The target is a DUF1795 domain-containing protein from an Anaerolineaceae bacterium, possibly just one domain of it. The site is a face of beta strands bordered by a helix and loops, and the binder is a nanobody.

Target sequence: MDMEYQLTTRWKIDLPDGFQHRKEGAHGVFWTSGLTMITTVFNYESDKERQVLLENLRDKALTEGYKTIEDADEDEFLQRFGYLQTDEIQLGHTRLVLHAFTLAPQSCLQTSFYADRPEDFDAGLRAWKSAAYLPVD

Starting nanobody: QVQLQESGGGLVQAGGSLRLSCAASGTIVSKNVMGWYRQAPGKERELVAGIFDFGFGMYADSVKSRFTISRDNAKNTVYLQMNSLKPEDTAVYYCAASPDTPMYDLYWGQGTQVTVSS

Structure prediction before any mutation:
Amino acid sequence: MDMEYQLTTRWKIDLPDGFQHRKEGAHGVFWTSGLTMITTVFNYESDKERQVLLENLRDKALTEGYKTIEDADEDEFLQRFGYLQTDEIQLGHTRLVLHAFTLAPQSCLQTSFYADRPEDFDAGLRAWKSAAYLPVD
Amino acid sequence: QVQLQESGGGLVQAGGSLRLSCAASGTIVSKNVMGWYRQAPGKERELVAGIFDFGFGMYADSVKSRFTISRDNAKNTVYLQMNSLKPEDTAVYYCAASPDTPMYDLYWGQGTQVTVSS
Repeated sequence: MDMEYQLTTRWKIDLPDGFQHRKEGAHGVFWTSGLTMITTVFNYESDKERQVLLENLRDKALTEGYKTIEDADEDEFLQRFGYLQTDEIQLGHTRLVLHAFTLAPQSCLQTSFYADRPEDFDAGLRAWKSAAYLPVD
Repeated sequence: QVQLQESGGGLVQAGGSLRLSCAASGTIVSKNVMGWYRQAPGKERELVAGIFDFGFGMYADSVKSRFTISRDNAKNTVYLQMNSLKPEDTAVYYCAASPDTPMYDLYWGQGTQVTVSS
């Protein structure tokens, strides 16, 4: 059973039962065995700036050679872009990272996932795709 | 490893402007997100603005139209231009840098005081 979390007034996300969480300043920190998710919300002025951010993320991933995941809702109100990194950590162990972005016209939710193994991302991918934004009238 | 050094804080009257600078050393400036946090007495440290390595700026709602973040990767320096300052902007401002995105596991500067008087 998934639990809904209200991250800000406008952003919410679903996670499987069993995640622990805390707030660290402006960030939500959520974790379970083998997977940590860190949330950051930030804002920009317009849909034009959303498209600039999306193009910059695409260009970064292409230049660095990262694998990517990209989609959008049917009406393109939410657009999603993510890229995978592999980071070396202490003692030569490799950390698997997905930096995942959900972009509304004037706000972005970044969910960065840190996983022990590639299969540990399954819950993270579901969480990312569940992100929802309540527009301002 | 990253070293961050802030400058530019001070006392200013409401409606005035200040420009904060943060000089960074190490490998973090070219690949990482940097930004500014602030902490007023008795309050939690809050994000003010961040900037991606490719120069895209991000802002908290409270400062969105008044503050501008920028970076000069050749100088390894990040700037925060603060206009139309209000007494509510009074805080210690900290430069922060992350070895990856998001702004988590941050390296912190020492902080610089900004005081906005009525």

Numbering is sequential along each chain and follows no antibody scheme. Every structure and every effect on binding here is computed, and none is measured.

At the start, the binder's CDR2 lays F54 and F56 against the target's helix, while its D53 forms a salt bridge with target K60. CDR3 lies across the strands. All replacements are in the binder, and each mutant is built on the current lead, initially the starting nanobody.

If M58F+P102L is introduced, binding is predicted to improve. F58 keeps the methionine's contact with target F42, now ring against ring. In CDR3, the proline lay against target H99 and S112, whereas leucine reaches I38 and Q110. Either side chain may fit its patch better, and the mutant becomes the current lead with both.

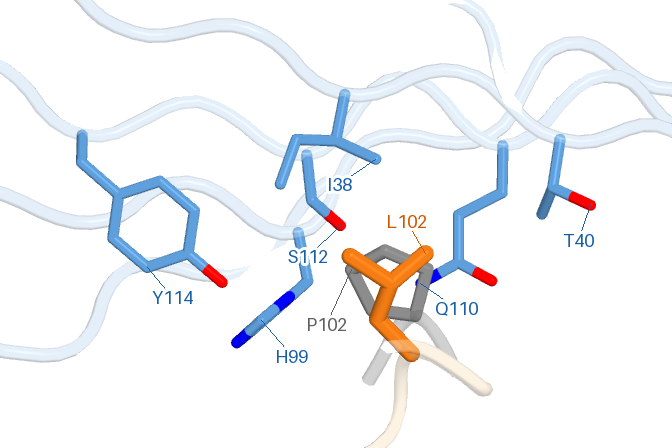
P102L near target I38, H99, Q110 and S112, with the old side chain gray, the new one orange and the target's residues blue. Throughout, dashed lines are the polar contacts of just the one model drawn; some don't hold up in repeat predictions, and the text doesn't count them.

Relative to the current lead, V29I+D100G weakens the modelled association. Position 29 in CDR1 makes no lasting contact as either residue. D100 was hydrogen-bonded to target H99 and Y114, and glycine offers nothing in their place, which is the likelier cause.

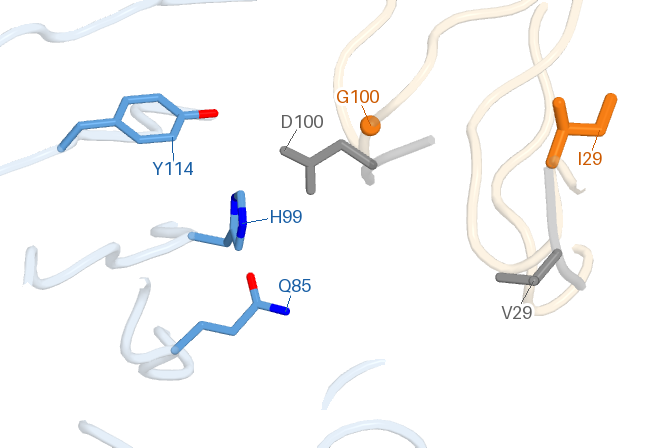
V29I+D100G, with target Q85, H99 and Y114.

After I28T+T101V, the binder shows a predicted gain in affinity. Position 28 stays off the target. Valine is about the size of threonine but has no hydroxyl, so it gives up a hydrogen bond to target Y83 and rests against H99 and Q110. This spot may suit a small nonpolar group.

Elsewhere, binder K31 loses its salt bridge to target E64, while binder Y37 engages target H27. Both replacements pass into the current lead, in which D100 pairs with target K60 and hydrogen-bonds to Y83, Q85 and H99.

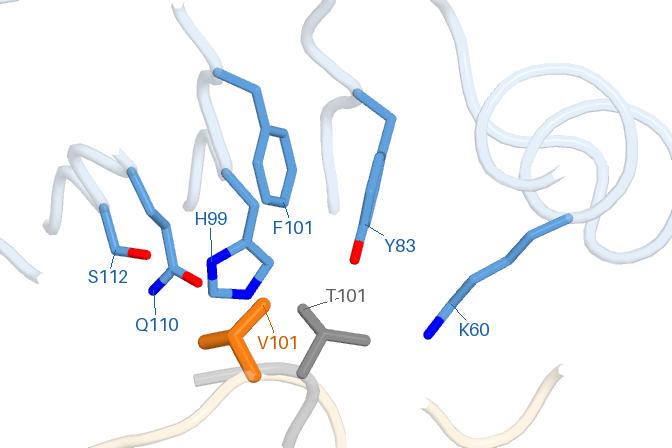
T101V among target Y83, H99, F101 and Q110.

The binder with Y59L+Y104H is expected to be a weaker hit than the current lead. Y59 in CDR2 made backbone hydrogen bonds with target N43, which leucine only grazes. Y104 covered target E24, H27, V29 and I38, but the smaller histidine keeps only I38 of these and picks up Y114. Either loss could matter.

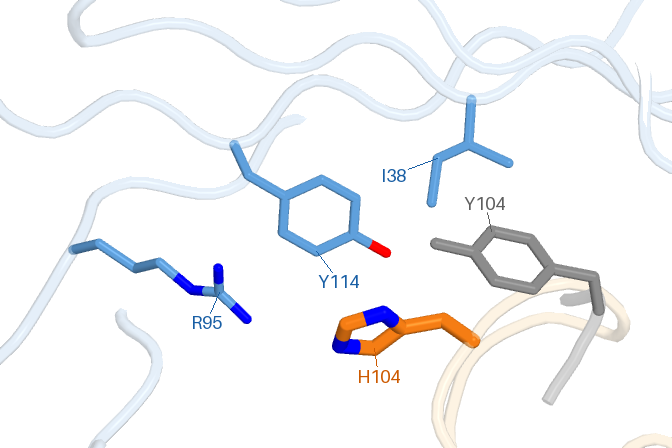
Y104H near target I38 and Y114, with the old binder laid onto the new pose.

If D53Y+V101Y is introduced, predicted binding is severely impaired, and no reliable placement of the binder emerges. D53Y removes a charge that paired with target K60, and V101Y puts a large ring where valine fitted against target H99 and Q110. Lost attraction and crowding are both plausible.

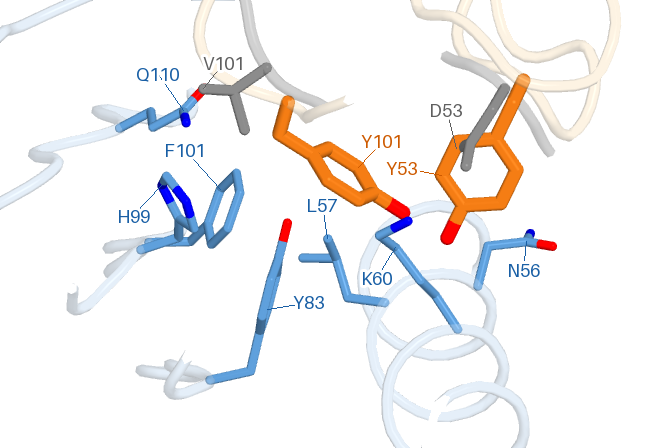
D53Y+V101Y, with target K60, Y83, H99 and Q110.

Compared with the current lead, D100F+Y104N greatly weakens the computed association, again leaving the binding mode uncertain. Phenylalanine cannot supply the aspartate's salt bridge and hydrogen bonds, and asparagine is probably too small to cover the tyrosine's patch.

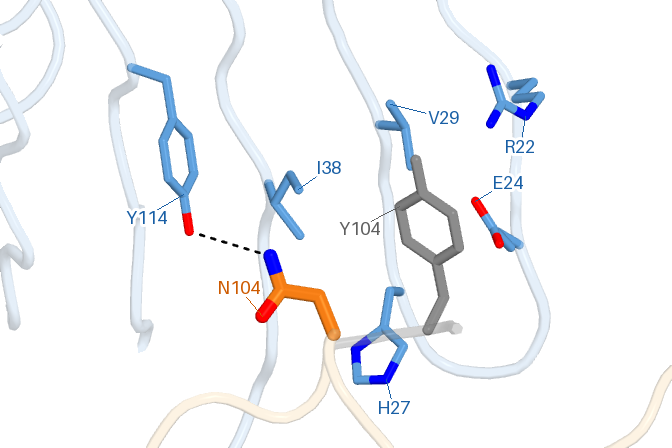
Y104N, with target E24, H27, V29 and I38.

After F56Q+D105G, the binder is predicted to lose affinity. F56 lay against target Y44, E49, V52 and L53. Glutamine still touches V52 and L53 and hydrogen-bonds to the helix backbone and N56, but it leaves Y44. Position 105 has no stable contact either way, which suggests that polar bonds are a poor exchange for the ring at 56.

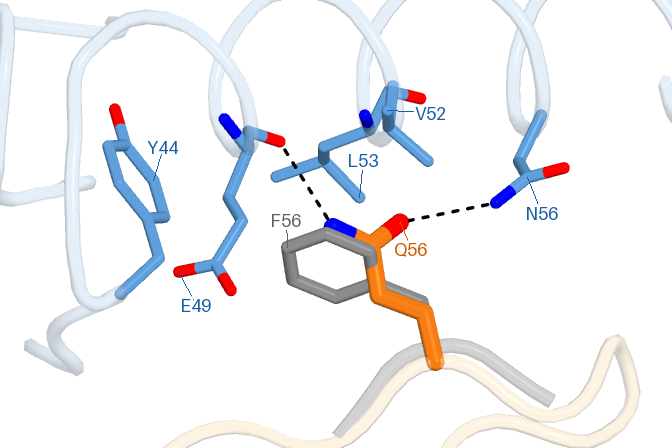
F56Q beside target Y44, E49, V52, L53 and N56.

With F54H+M103N, the binder is modelled as a much weaker hit, and it sits differently on the target. F54 covered target L53, N56, L57 and K60 on the helix, whereas histidine ends up at Y83, H99 and Q110. M103 leaned on target Y114, and asparagine finds no regular partner. Losing these hydrophobic contacts may be what lets the binder shift.

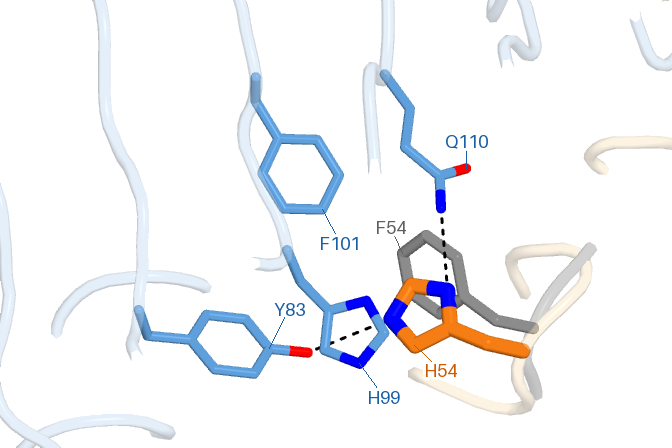
F54H near target Y83, H99 and Q110, with the old binder laid onto the new pose.

If F58L+Y59L is introduced, binding is expected to suffer badly. L58 still touches target F42, but L59 loses the bonds to target N43, and binder Y37 leaves target H27. Leucine has the same backbone groups as tyrosine, so the Y59 side chain may help hold this segment in place.

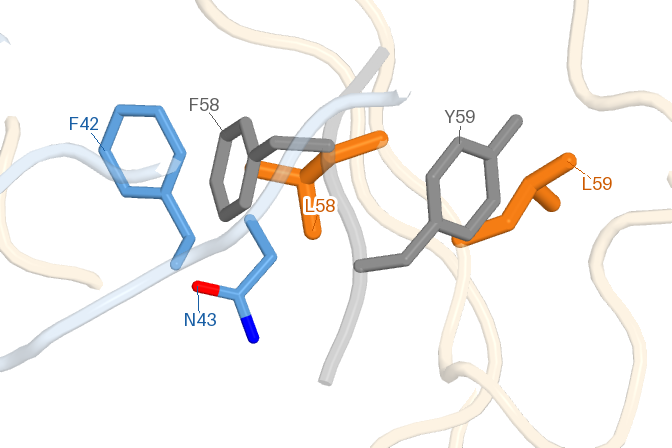
F58L+Y59L beside target F42 and N43.

Relative to the current lead, V101T+L102N weakens the predicted association. Threonine regains its hydrogen bond to target Y83. L102 was engaging target Q110 through its backbone, while asparagine touches I38 and bonds to Y114. Binder M103 and Y104 lose their packing against target Y114 and H27, respectively, so the new polar bonds may come at the neighbours' expense.

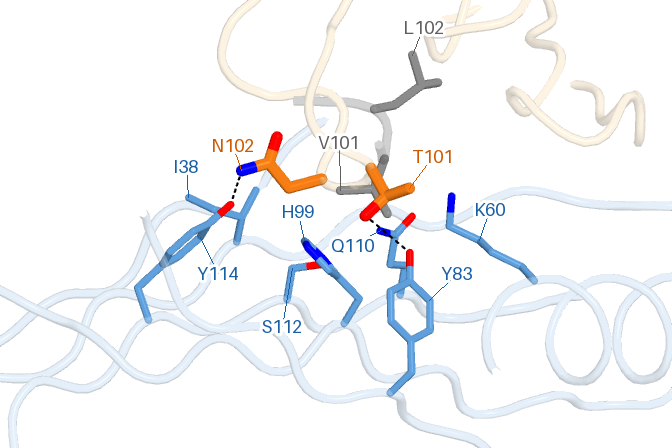
V101T+L102N, with target I38, Y83, H99, Q110 and Y114.

After D100G+L102D, computed affinity falls below that of the current lead. Glycine forfeits the links to target K60, Y83, Q85 and H99. D102 touches target I38 and bonds to Y114, but a carboxylate two positions along does not take over the role of D100.

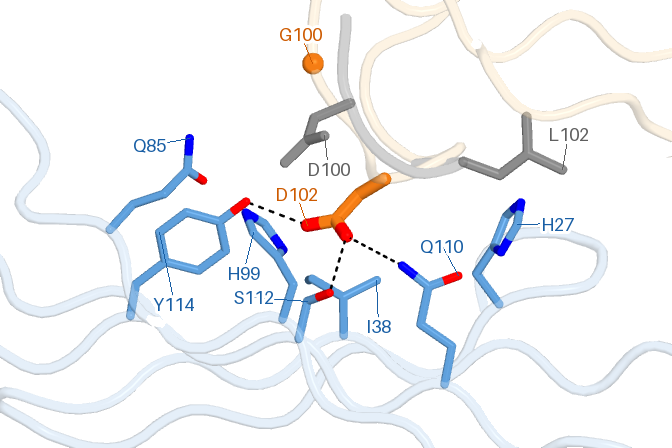
D100G+L102D, with target I38, Q85, H99 and Y114.

The binder with D53Q+F56R is predicted to be a far weaker hit, with no dependable docking position. Glutamine lacks the charge to pair with target K60, and arginine brings a charge to the hydrophobic patch at target V52 and L53. Both could loosen the hold on the helix.

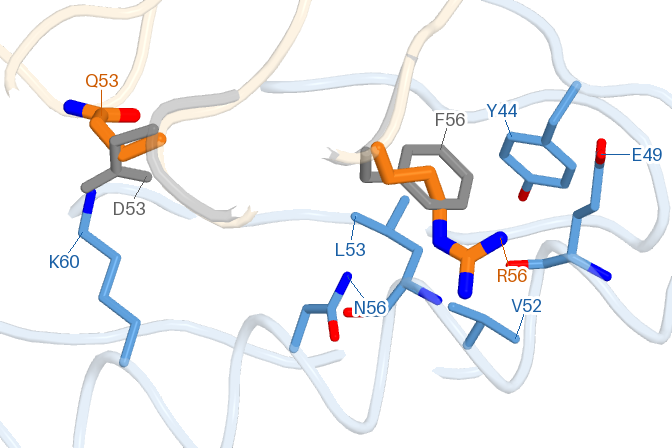
D53Q+F56R near target Y44, V52, L53 and K60, with the mutant laid onto the earlier design's pose.

If V101R+D105R is introduced, modelled binding deteriorates sharply. Where valine sat against target H99 and Q110, arginine bonds to Y83 but presses against the positive K60. Position 105 remains out of contact, so repulsion at 101 is the more visible explanation.

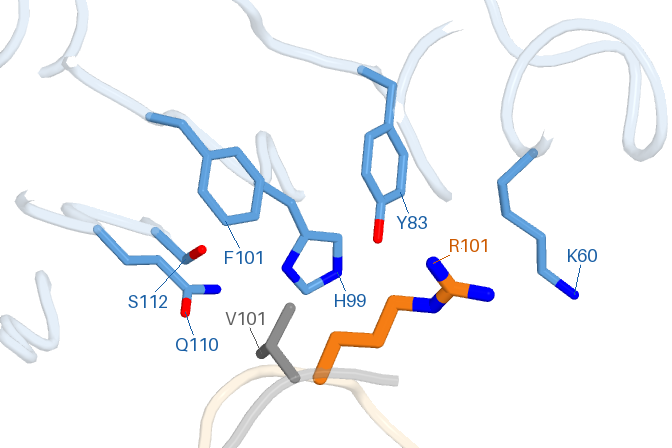
V101R beside target K60, Y83, H99 and Q110.

Against the current lead, F52W+D100F greatly weakens the expected association. In CDR2, the larger tryptophan keeps target F42 but exchanges L53 for F101. Binder F100 merely brushes target Y114 and makes none of the aspartate's polar bonds. That loss could be enough, so the tryptophan's own effect is unclear.

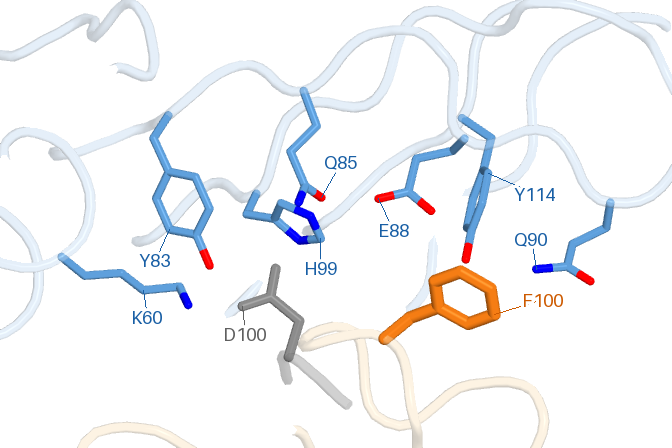
D100F, with target K60, Y83, Q85, H99 and Y114.

After F56I+Y59E, the binder shows a large predicted loss in affinity, and its position cannot be trusted. Isoleucine is hydrophobic but lacks the broad ring that spanned target Y44 and the helix. Glutamate replaces the tyrosine whose backbone met target N43. With no reliable contacts to inspect, the cause stays open.

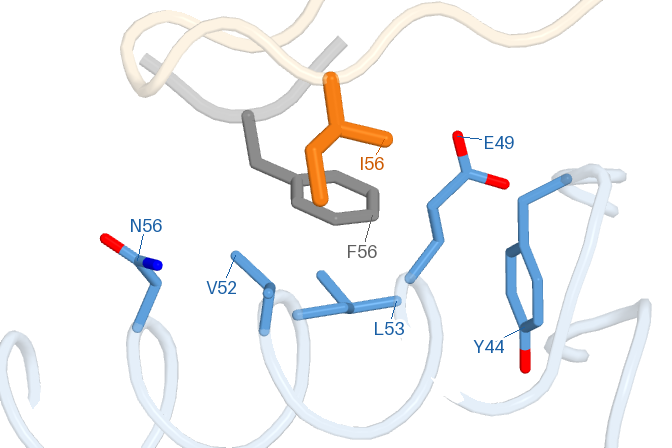
F56I, with target Y44, E49, V52 and L53.

With V101Q+L102Q, the binder is computed to be a weaker hit than the current lead. Q101 trades valine's packing for a hydrogen bond to target K60, and Q102 lies against target I38 and S112 without the backbone bond to Q110. Binder M103 and Y104 again lose packing, which suggests that this stretch of CDR3 sits better with nonpolar side chains.

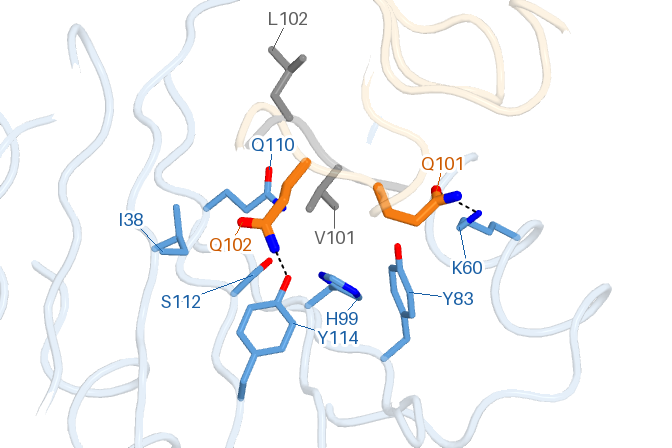
V101Q+L102Q, with target I38, K60, Q110 and S112.

The best design overall carries I28T+M58F+T101V+P102L. It is predicted to bind far better than the starting nanobody, and its interface is modelled with confidence.

Final sequence: QVQLQESGGGLVQAGGSLRLSCAASGTTVSKNVMGWYRQAPGKERELVAGIFDFGFGFYADSVKSRFTISRDNAKNTVYLQMNSLKPEDTAVYYCAASPDVLMYDLYWGQGTQVTVSS

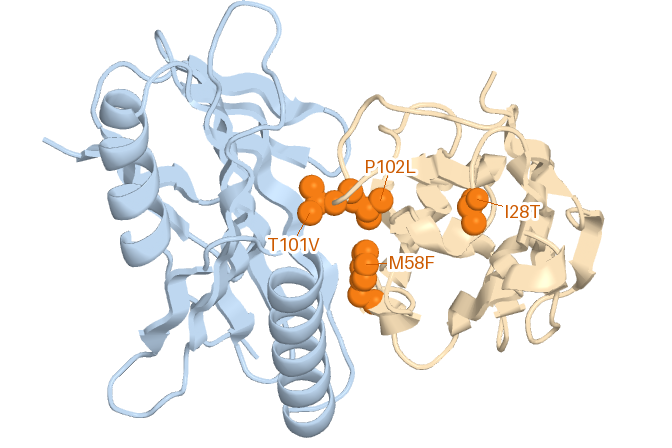
The final complex, with the target pale blue, the binder pale orange and the side chains that differ from the start as orange spheres.

Since the replacements came in pairs, preferences at single positions are inferences. In CDR2, the predictions favor aromatic side chains: F54 and F56 along the target's helix, and F52 and F58 against target F42. They also favor keeping Y59, whose backbone meets target N43, and the aspartates at binder 53 and 100, which both pair with target K60. D100 also serves the polar cluster of target Y83, Q85 and H99.

In the rest of CDR3, the predictions favor a small nonpolar valine at 101, leucine at 102, methionine at 103 against target Y114, and tyrosine at 104 across target E24, H27, V29 and I38. They argue against removing either aspartate, putting bulk or positive charge at 101, and trading hydrophobic packing for extra hydrogen bonds.